# Changing a minibinder against the mini-circle protein

The target, the mini-circle protein from the Terrabacteria group: MTTTTASGDHRPEPPDAAPPLEMVSAFLDYLRATMLWKLEGLSEEEATRRAEPSGLSLLGMVKHLAYVERSWFQRVFAGKEVDFPWTEADPDADWRVEPGETIASVVAFYEAECAAARGIVAGRGWDELAADPGRQKSLGWILTHMVEETARHCGHADLLREAIDGATGE

The starting binder, a helical design of 79 residues: SPPLTPDEMRQQAWQLIQELDNSPERARLRTEAERKEFYDKNFRKLKEAIKEHNGYEDDDEEFKSIMAEIFSLFKDAAL

Folding the sequences together gives this model.
């Protein structure tokens, strides 16, 4: 589970045993930390460098994941009225790093969205159904899906980081 | 049949998304790109059905407003 890295890897290890909500939340936290870990030491140009042919960048993926966090926990699970950047004419706006967005600002945004998500999950039940009338998923389903999506993008981030400066680690 | 109200349009959108989420077609999708295409296609089918049923023109402000809202629900569903 845990990869061995150079000194400075402070990612939180999941527990060896825990009830499902706590266990899956701990894996999600580890993966959230991994996404940010892949940005460490990069310049703004490196973090926004787009891979070909996909057009993906490390910072764009973190921005996207911030909106995925907002969507699943705030809109779907909690039923909150929240804003998103996409429109029919601009459906991938959440991926695009805009002028003025930096590593620091996008990381802070992602951390804030993750913190809001943790606040929503706190004290809730694994089988509790989402408030969104169009998405009657359980909290357990949502957390597991978030692990799936964040881990997939960690895999993309691994390859992008290696392509930038040869750094590896999971 | 009478024209759908905005609330009825939202209800149809929610119902369709739930059906899509639980469909065999959805279960076979493996990538974000495939999910995006799947939900976008179904959004456009619903949009055309509502446009025809209610007799909307493309530039109708009510139609544009409710379709923007419903599009956001479908985009969200693809995540």
């Amino acid at each position: 589970m845990t990869t061995t890295t150079a000194s400075g890897d402070h990612r939180p290890e999941p527990p060896d045993a825990a009830p499902p909500l706590e266990m899956v939340s701990a894996f999600l936290d580890y993966l959230r930390a991994t996404m940010l870990w892949k940005l460490e030491g990069l310049s703004e140009e490196e973090a926004t460098r787009r891979a070909e042919p996909s057009g993906l960048s490390l910072l764009g993926m973190v921005k996207h994941l911030a909106y995925v966090e907002r969507s699943w926990f705030q809109r779907v699970f909690a039923g909150k009225e929240v804003d998103f950047p996409w429109t029919e004419a601009d459906p991938d706006a959440d991926w695009r790093v805009e002028p003025g967005e930096t590593i620091a600002s996008v990381v802070a945004f992602y951390e804030a969205e993750c913190a809001a998500a943790r606040g929503i999950v706190a004290g809730r039940g694994w089988d509790e159904l989402a408030a969104d009338p169009g998405r009657q998923k359980s909290l357990g389903w949502i957390l597991t899906h978030m692990v799936e999506e964040t881990a997939r993008h960690c895999g993309h981030a691994d390859l992008l980081r290696e392509a930038i400066d040869g750094a590896t680690g999971e | 049949s009478p024209p759908l109200t905005p609330d009825e349009m939202r209800q149809q959108a929610w119902q369709l998304i739930q059906e899509l989420d639980n469909s065999p077609e959805r279960a076979r999708l493996r990538t974000e790109a495939e999910r995006k295409e799947f939900y976008d296609k179904n959004f456009r089918k619903l949009k055309e059905a509502i446009k025809e049923h209610n007799g909307y023109e493309d530039d109708d402000e009510e139609f544009k407003s409710i379709m923007a809202e419903i599009f956001s629900l479908f985009k969200d569903a693809a995540l």

The target site combines helical residues, including Val68, Ser71, Arg75 and His145, with two loop stretches, Phe84 to Asp92 and Asp132 to Lys137. The binder's fourth helix lies against Arg75 and the first stretch, its third helix reaches target Glu88, and its first helix meets the second stretch.

All structures here are computed, and every verdict on binding is a prediction from a modelled interface rather than a measurement. Each step changes binder residues in the parent, the best design so far.

## Step 1: glutamine 18 to aspartate, lysine 47 to serine, phenylalanine 71 to glycine

Problem: Is this variant predicted to bind more strongly or weakly than the parent?

Solution: Far more weakly, with no reliable pose. In the parent, Lys47 pairs with target Glu88, Phe71 rests on target Thr87, Glu88 and Pro91, and Gln18 has no steady partner. Removing both the charge and the ring probably undermines the hold on that loop.

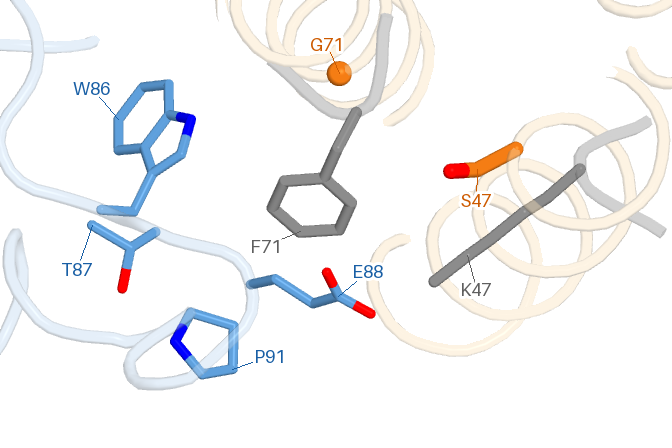
Phenylalanine 71 to glycine and lysine 47 to serine by target Glu88 and Pro91, with old side chains gray, new ones orange and target residues blue. The close-ups each come from a single predicted structure, whose polar contacts are dashed; only those that persist from model to model count as bonds in the text.

## Step 2: arginine 30 to aspartate, serine 72 to phenylalanine

Problem: Would these changes be worth keeping?

Solution: No, predicted binding falls sharply, and the pose becomes uncertain. Arg30 only grazes target Arg152 in the parent, whereas Ser72 hydrogen-bonds to target Trp86. A phenyl ring cannot replace that bond and may crowd the site.

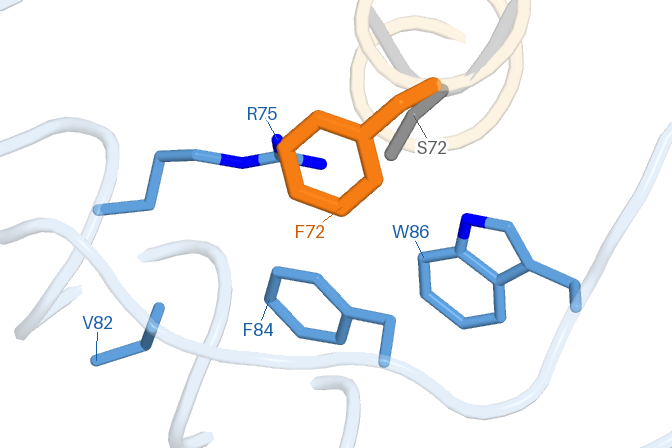
Serine 72 to phenylalanine, overlaid on the parent's pose, by target Phe84 and Trp86.

## Step 3: leucine 73 to arginine, aspartate 76 to isoleucine

Problem: Are these changes likely to hurt the interaction?

Solution: No, they are predicted to help greatly, and both carry forward. Leu73 hardly reaches the target, but Arg73 forms a salt bridge with its Asp132, despite lying near its positive Arg75. Ile76 trades aspartate's bonds to target Ser71 and Arg75 for packing against those residues, Phe84 and Trp86. Losing a negative charge near Asp132 may also help.

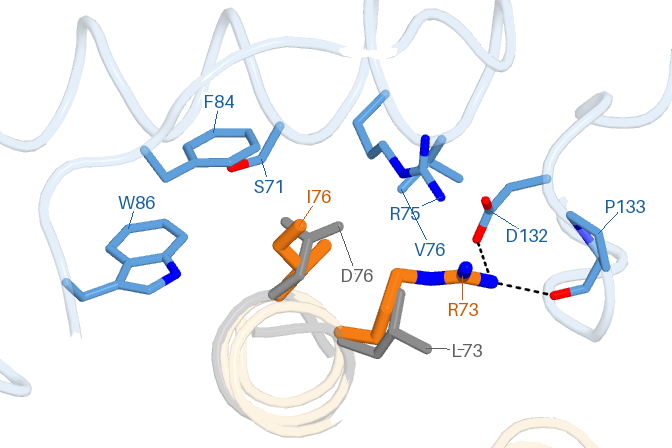
Aspartate 76 to isoleucine and leucine 73 to arginine by target Arg75, Trp86 and Asp132.

## Step 4: lysine 75 to tryptophan, leucine 79 to threonine

Problem: Is this variant a stronger binder?

Solution: No, it is predicted to be weaker. Trp75 keeps contact with target Trp86 and adds Pro91. However, Thr79 loses leucine's packing against target Val68 and Trp72 and its backbone hydrogen bond to target His145, which plausibly outweighs the gain.

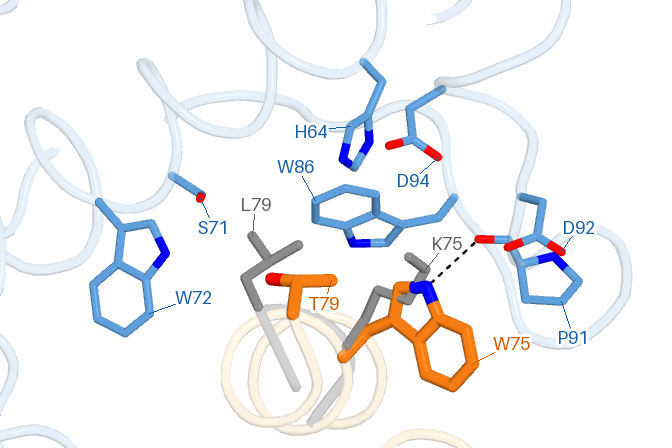
Leucine 79 to threonine and lysine 75 to tryptophan by target Trp72, Trp86 and Pro91.

## Step 5: serine 72 to phenylalanine, isoleucine 76 to asparagine

Problem: For binding, is this an upgrade or a downgrade?

Solution: A large predicted downgrade, without a dependable pose. The hydroxyl that bonds to target Trp86 goes, as does the isoleucine against target Phe84 and Trp86. Phe72 again looks suspect, though it is never tested alone.

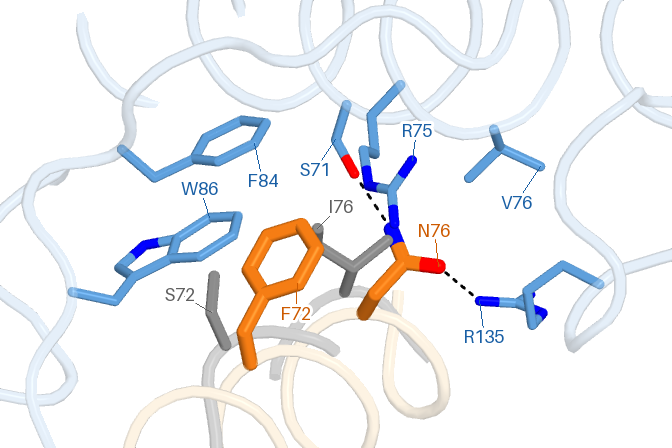
Isoleucine 76 to asparagine and serine 72 to phenylalanine by target Phe84 and Trp86.

## Step 6: arginine 26 to glutamine, arginine 73 to methionine, isoleucine 76 to serine

Problem: Is this variant stronger or weaker than the parent?

Solution: Neither; predicted binding is about level, so the parent stays. Position 26 has no steady contact either way, and Met73 loses the bridge to target Asp132. Ser76 packs less than isoleucine but hydrogen-bonds to target Ser71, which may compensate.

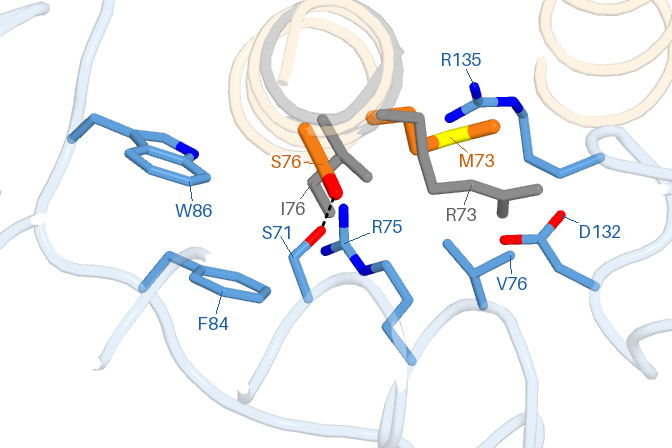
Isoleucine 76 to serine and arginine 73 to methionine by target Ser71, Arg75 and Asp132.

## Step 7: phenylalanine 43 to leucine, phenylalanine 71 to isoleucine, lysine 75 to arginine

Problem: Would adopting these changes pay off?

Solution: No, modelled binding declines steeply. Leu43 loses target Glu88, Ile71 loses target Trp86 and Pro91, and binder Ser72 no longer bonds to Trp86. The new arginine reaches Pro91, but apparently cannot make up for the broad surfaces of two rings.

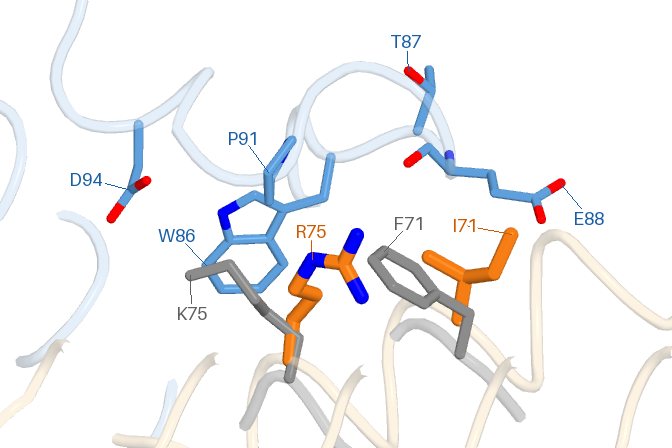
Phenylalanine 71 to isoleucine and lysine 75 to arginine by target Trp86 and Pro91.

## Step 8: tryptophan 14 to alanine, glutamine 18 to leucine

Problem: Is this pair likely to harm binding?

Solution: No, it is expected to help, and the variant becomes the parent. Trp14 and Gln18 only brush the target, whereas Ala14 settles against its Pro133 and Leu18 against its Gly134 and Gln136. Shedding the bulky indole may let the first helix fit this loop better.

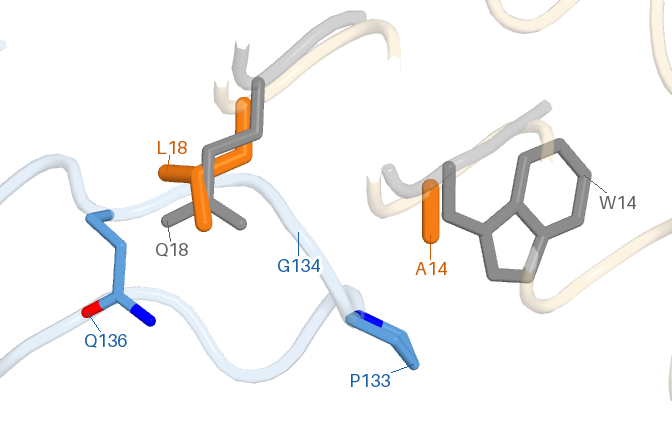
Glutamine 18 to leucine and tryptophan 14 to alanine by target Pro133, Gly134 and Gln136.

## Step 9: leucine 18 to glutamine, isoleucine 76 to serine

Problem: Does this variant bind more strongly?

Solution: No, its predicted binding is weaker. Gln18 keeps target Gly134 but loses Gln136. Ser76 exchanges isoleucine's packing for a hydrogen bond to target Ser71, and binder Leu79 leaves target Trp72. The thinner packing is a likely cause.

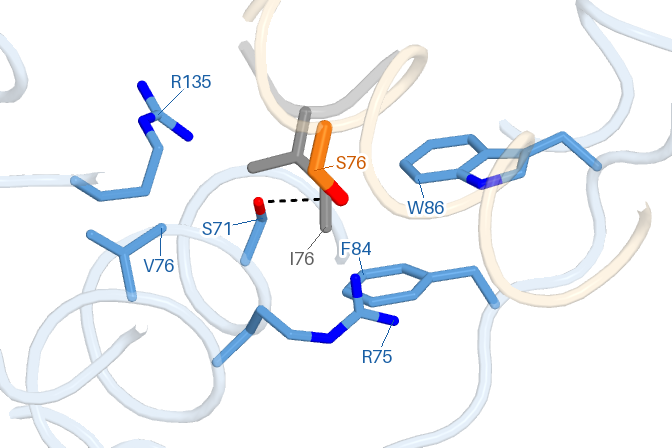
Isoleucine 76 to serine by target Ser71, Phe84 and Trp86.

## Step 10: phenylalanine 71 to tyrosine, arginine 73 to histidine

Problem: Is this an upgrade or a downgrade on the parent?

Solution: A predicted downgrade. Tyr71 retains most of the ring's contacts but loses target Pro91. His73 hydrogen-bonds to target Arg75 and lies against it but, shorter and mostly neutral, gives up the bridge to target Asp132. Either loss could matter.

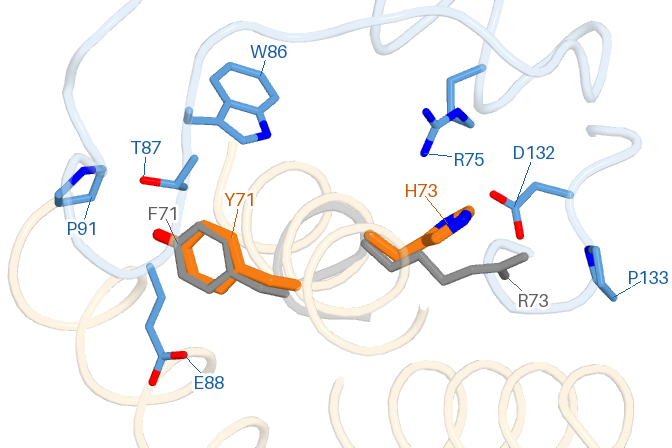
Phenylalanine 71 to tyrosine and arginine 73 to histidine by target Arg75, Pro91 and Asp132.

## Step 11: leucine 18 to glutamine, aspartate 40 to phenylalanine, isoleucine 76 to serine

Problem: Is this a stronger or weaker binder than the parent?

Solution: Stronger, by prediction, and all three changes carry forward. Only Phe40 separates this variant from step 9, so it earns the credit. Where Asp40 has no steady partner, the aromatic ring meets target Pro91, a good nonpolar match. Gln18 still touches target Gly134. Ser76 hydrogen-bonds to target Ser71 and Arg75, while binder Ser72 gains bonds to target Arg75 and Trp86.

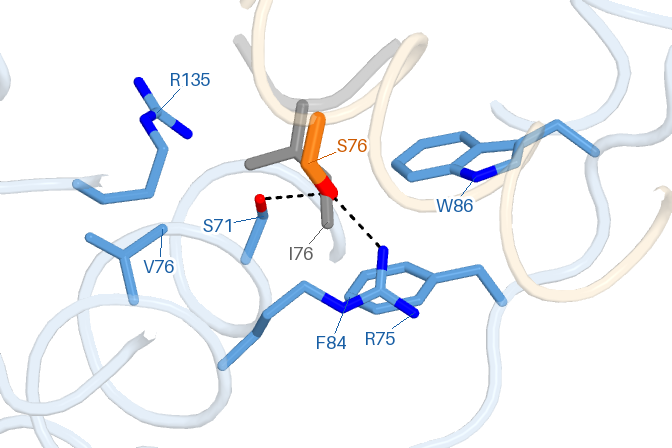
Isoleucine 76 to serine by target Ser71, Arg75 and Trp86.

## Step 12: isoleucine 17 to threonine, glutamine 18 to tyrosine, phenylalanine 71 to arginine

Problem: Are these changes worth keeping for binding?

Solution: No, computed binding drops heavily. Position 17 remains marginal, and Tyr18 keeps target Gly134. Arg71, however, loses all of phenylalanine's packing, the pose shifts, and binder Phe40 leaves target Pro91. A flexible, charged chain seems a poor substitute for the ring.

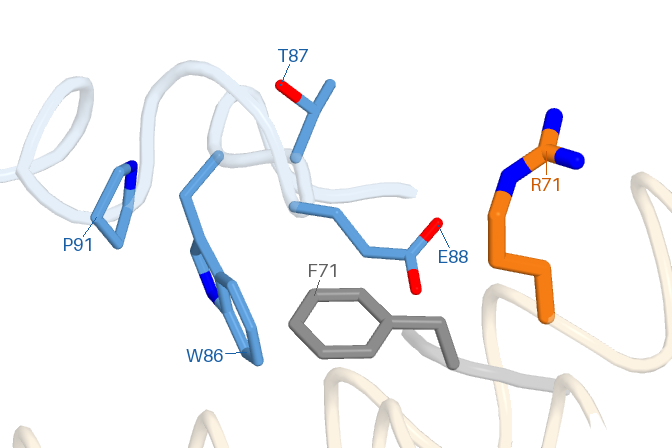
Phenylalanine 71 to arginine by target Trp86, Thr87, Glu88 and Pro91.

## Step 13: glutamine 18 to threonine, serine 72 to tyrosine

Problem: Is the interaction likely to suffer?

Solution: Yes, it is predicted to suffer badly. Thr18 bonds to the backbone of target Gly134. Tyr72 finds contacts with target Phe84 and Trp86 but forfeits serine's hydrogen bonds to target Arg75 and Trp86, and binder Ser76 also loses Arg75. This network seems to need a small residue at 72.

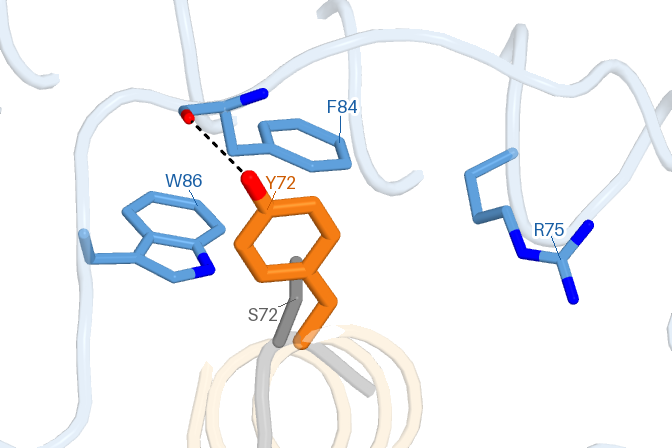
Serine 72 to tyrosine by target Arg75, Phe84 and Trp86.

## Step 14: lysine 36 to arginine, serine 76 to glutamine

Problem: Is this variant a stronger binder?

Solution: No, it is modelled as far weaker. Arg36 preserves the salt bridge to target Asp92, so suspicion falls on Gln76. It keeps target Ser71 and reaches Val76 and Arg135, but drops the bond to target Arg75. Binder Ser72 loses its backbone bond to that arginine and Leu79 leaves target Val68, suggesting that the longer chain unsettles its neighbours.

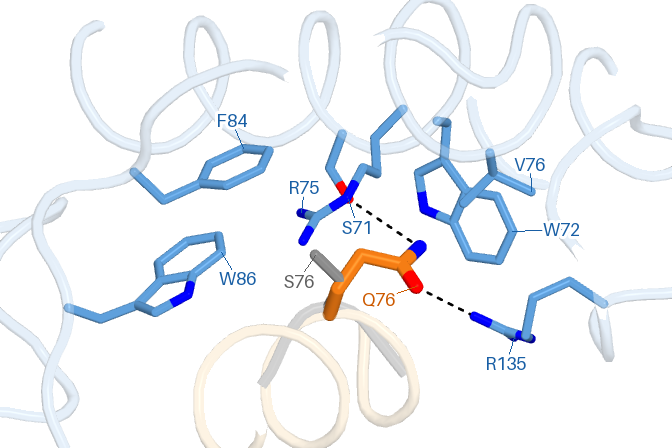
Serine 76 to glutamine by target Ser71, Arg75 and Arg135.

## Step 15: glutamate 32 to phenylalanine, arginine 73 to alanine, lysine 75 to tyrosine

Problem: Do these changes make an upgrade or a downgrade?

Solution: A large predicted downgrade. Position 32 stays peripheral. Ala73 loses the bridge to target Asp132, and Tyr75, though it packs and hydrogen-bonds, cannot replace lysine's bridges to target Asp92 and Asp94. These acidic patches probably favor positive partners.

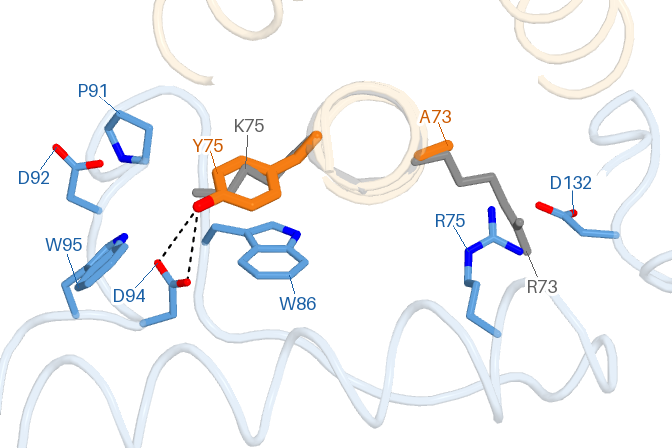
Lysine 75 to tyrosine and arginine 73 to alanine by target Asp92, Asp94 and Asp132.

## The resulting design and what the target wants

The best design, from step 11, is predicted to bind far better than the start: SPPLTPDEMRQQAAQLIQELDNSPERARLRTEAERKEFYFKNFRKLKEAIKEHNGYEDDDEEFKSIMAEIFSRFKSAAL

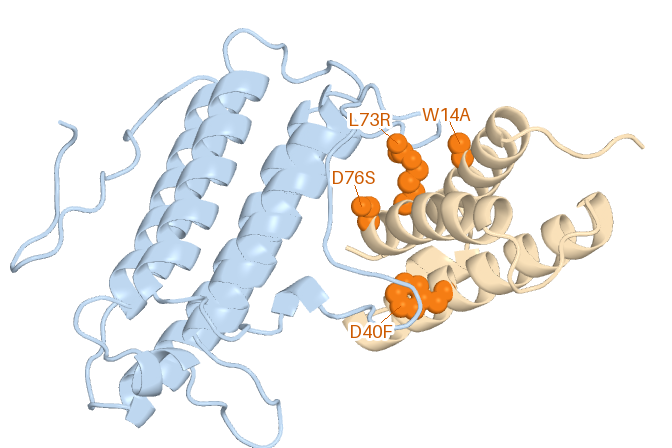
The final complex, target pale blue and binder pale orange, with side chains that differ from the start as orange spheres.

The predictions favor phenylalanines at binder positions 40, 43 and 71, covering the target loop from Trp86 to Pro91; only the benefit of Phe40 is isolated. They also favor serine at 72, bonded to target Arg75 and Trp86, a compact neutral serine or isoleucine at 76, and leucine at 79 against target Val68. Alanine at 14 suits target Pro133.

Around this core, the binder matches charges: Lys36 and Lys75 with target Asp92, Lys75 also with target Asp94, Lys47 with target Glu88, Arg73 with target Asp132, and Asp21 with target Arg135.

Although the changes come in groups, the predictions argue against a ring at 72, replacing Phe71, an amide at 76, a small polar residue at 79, and removing the positive charges at 73 and 75 together.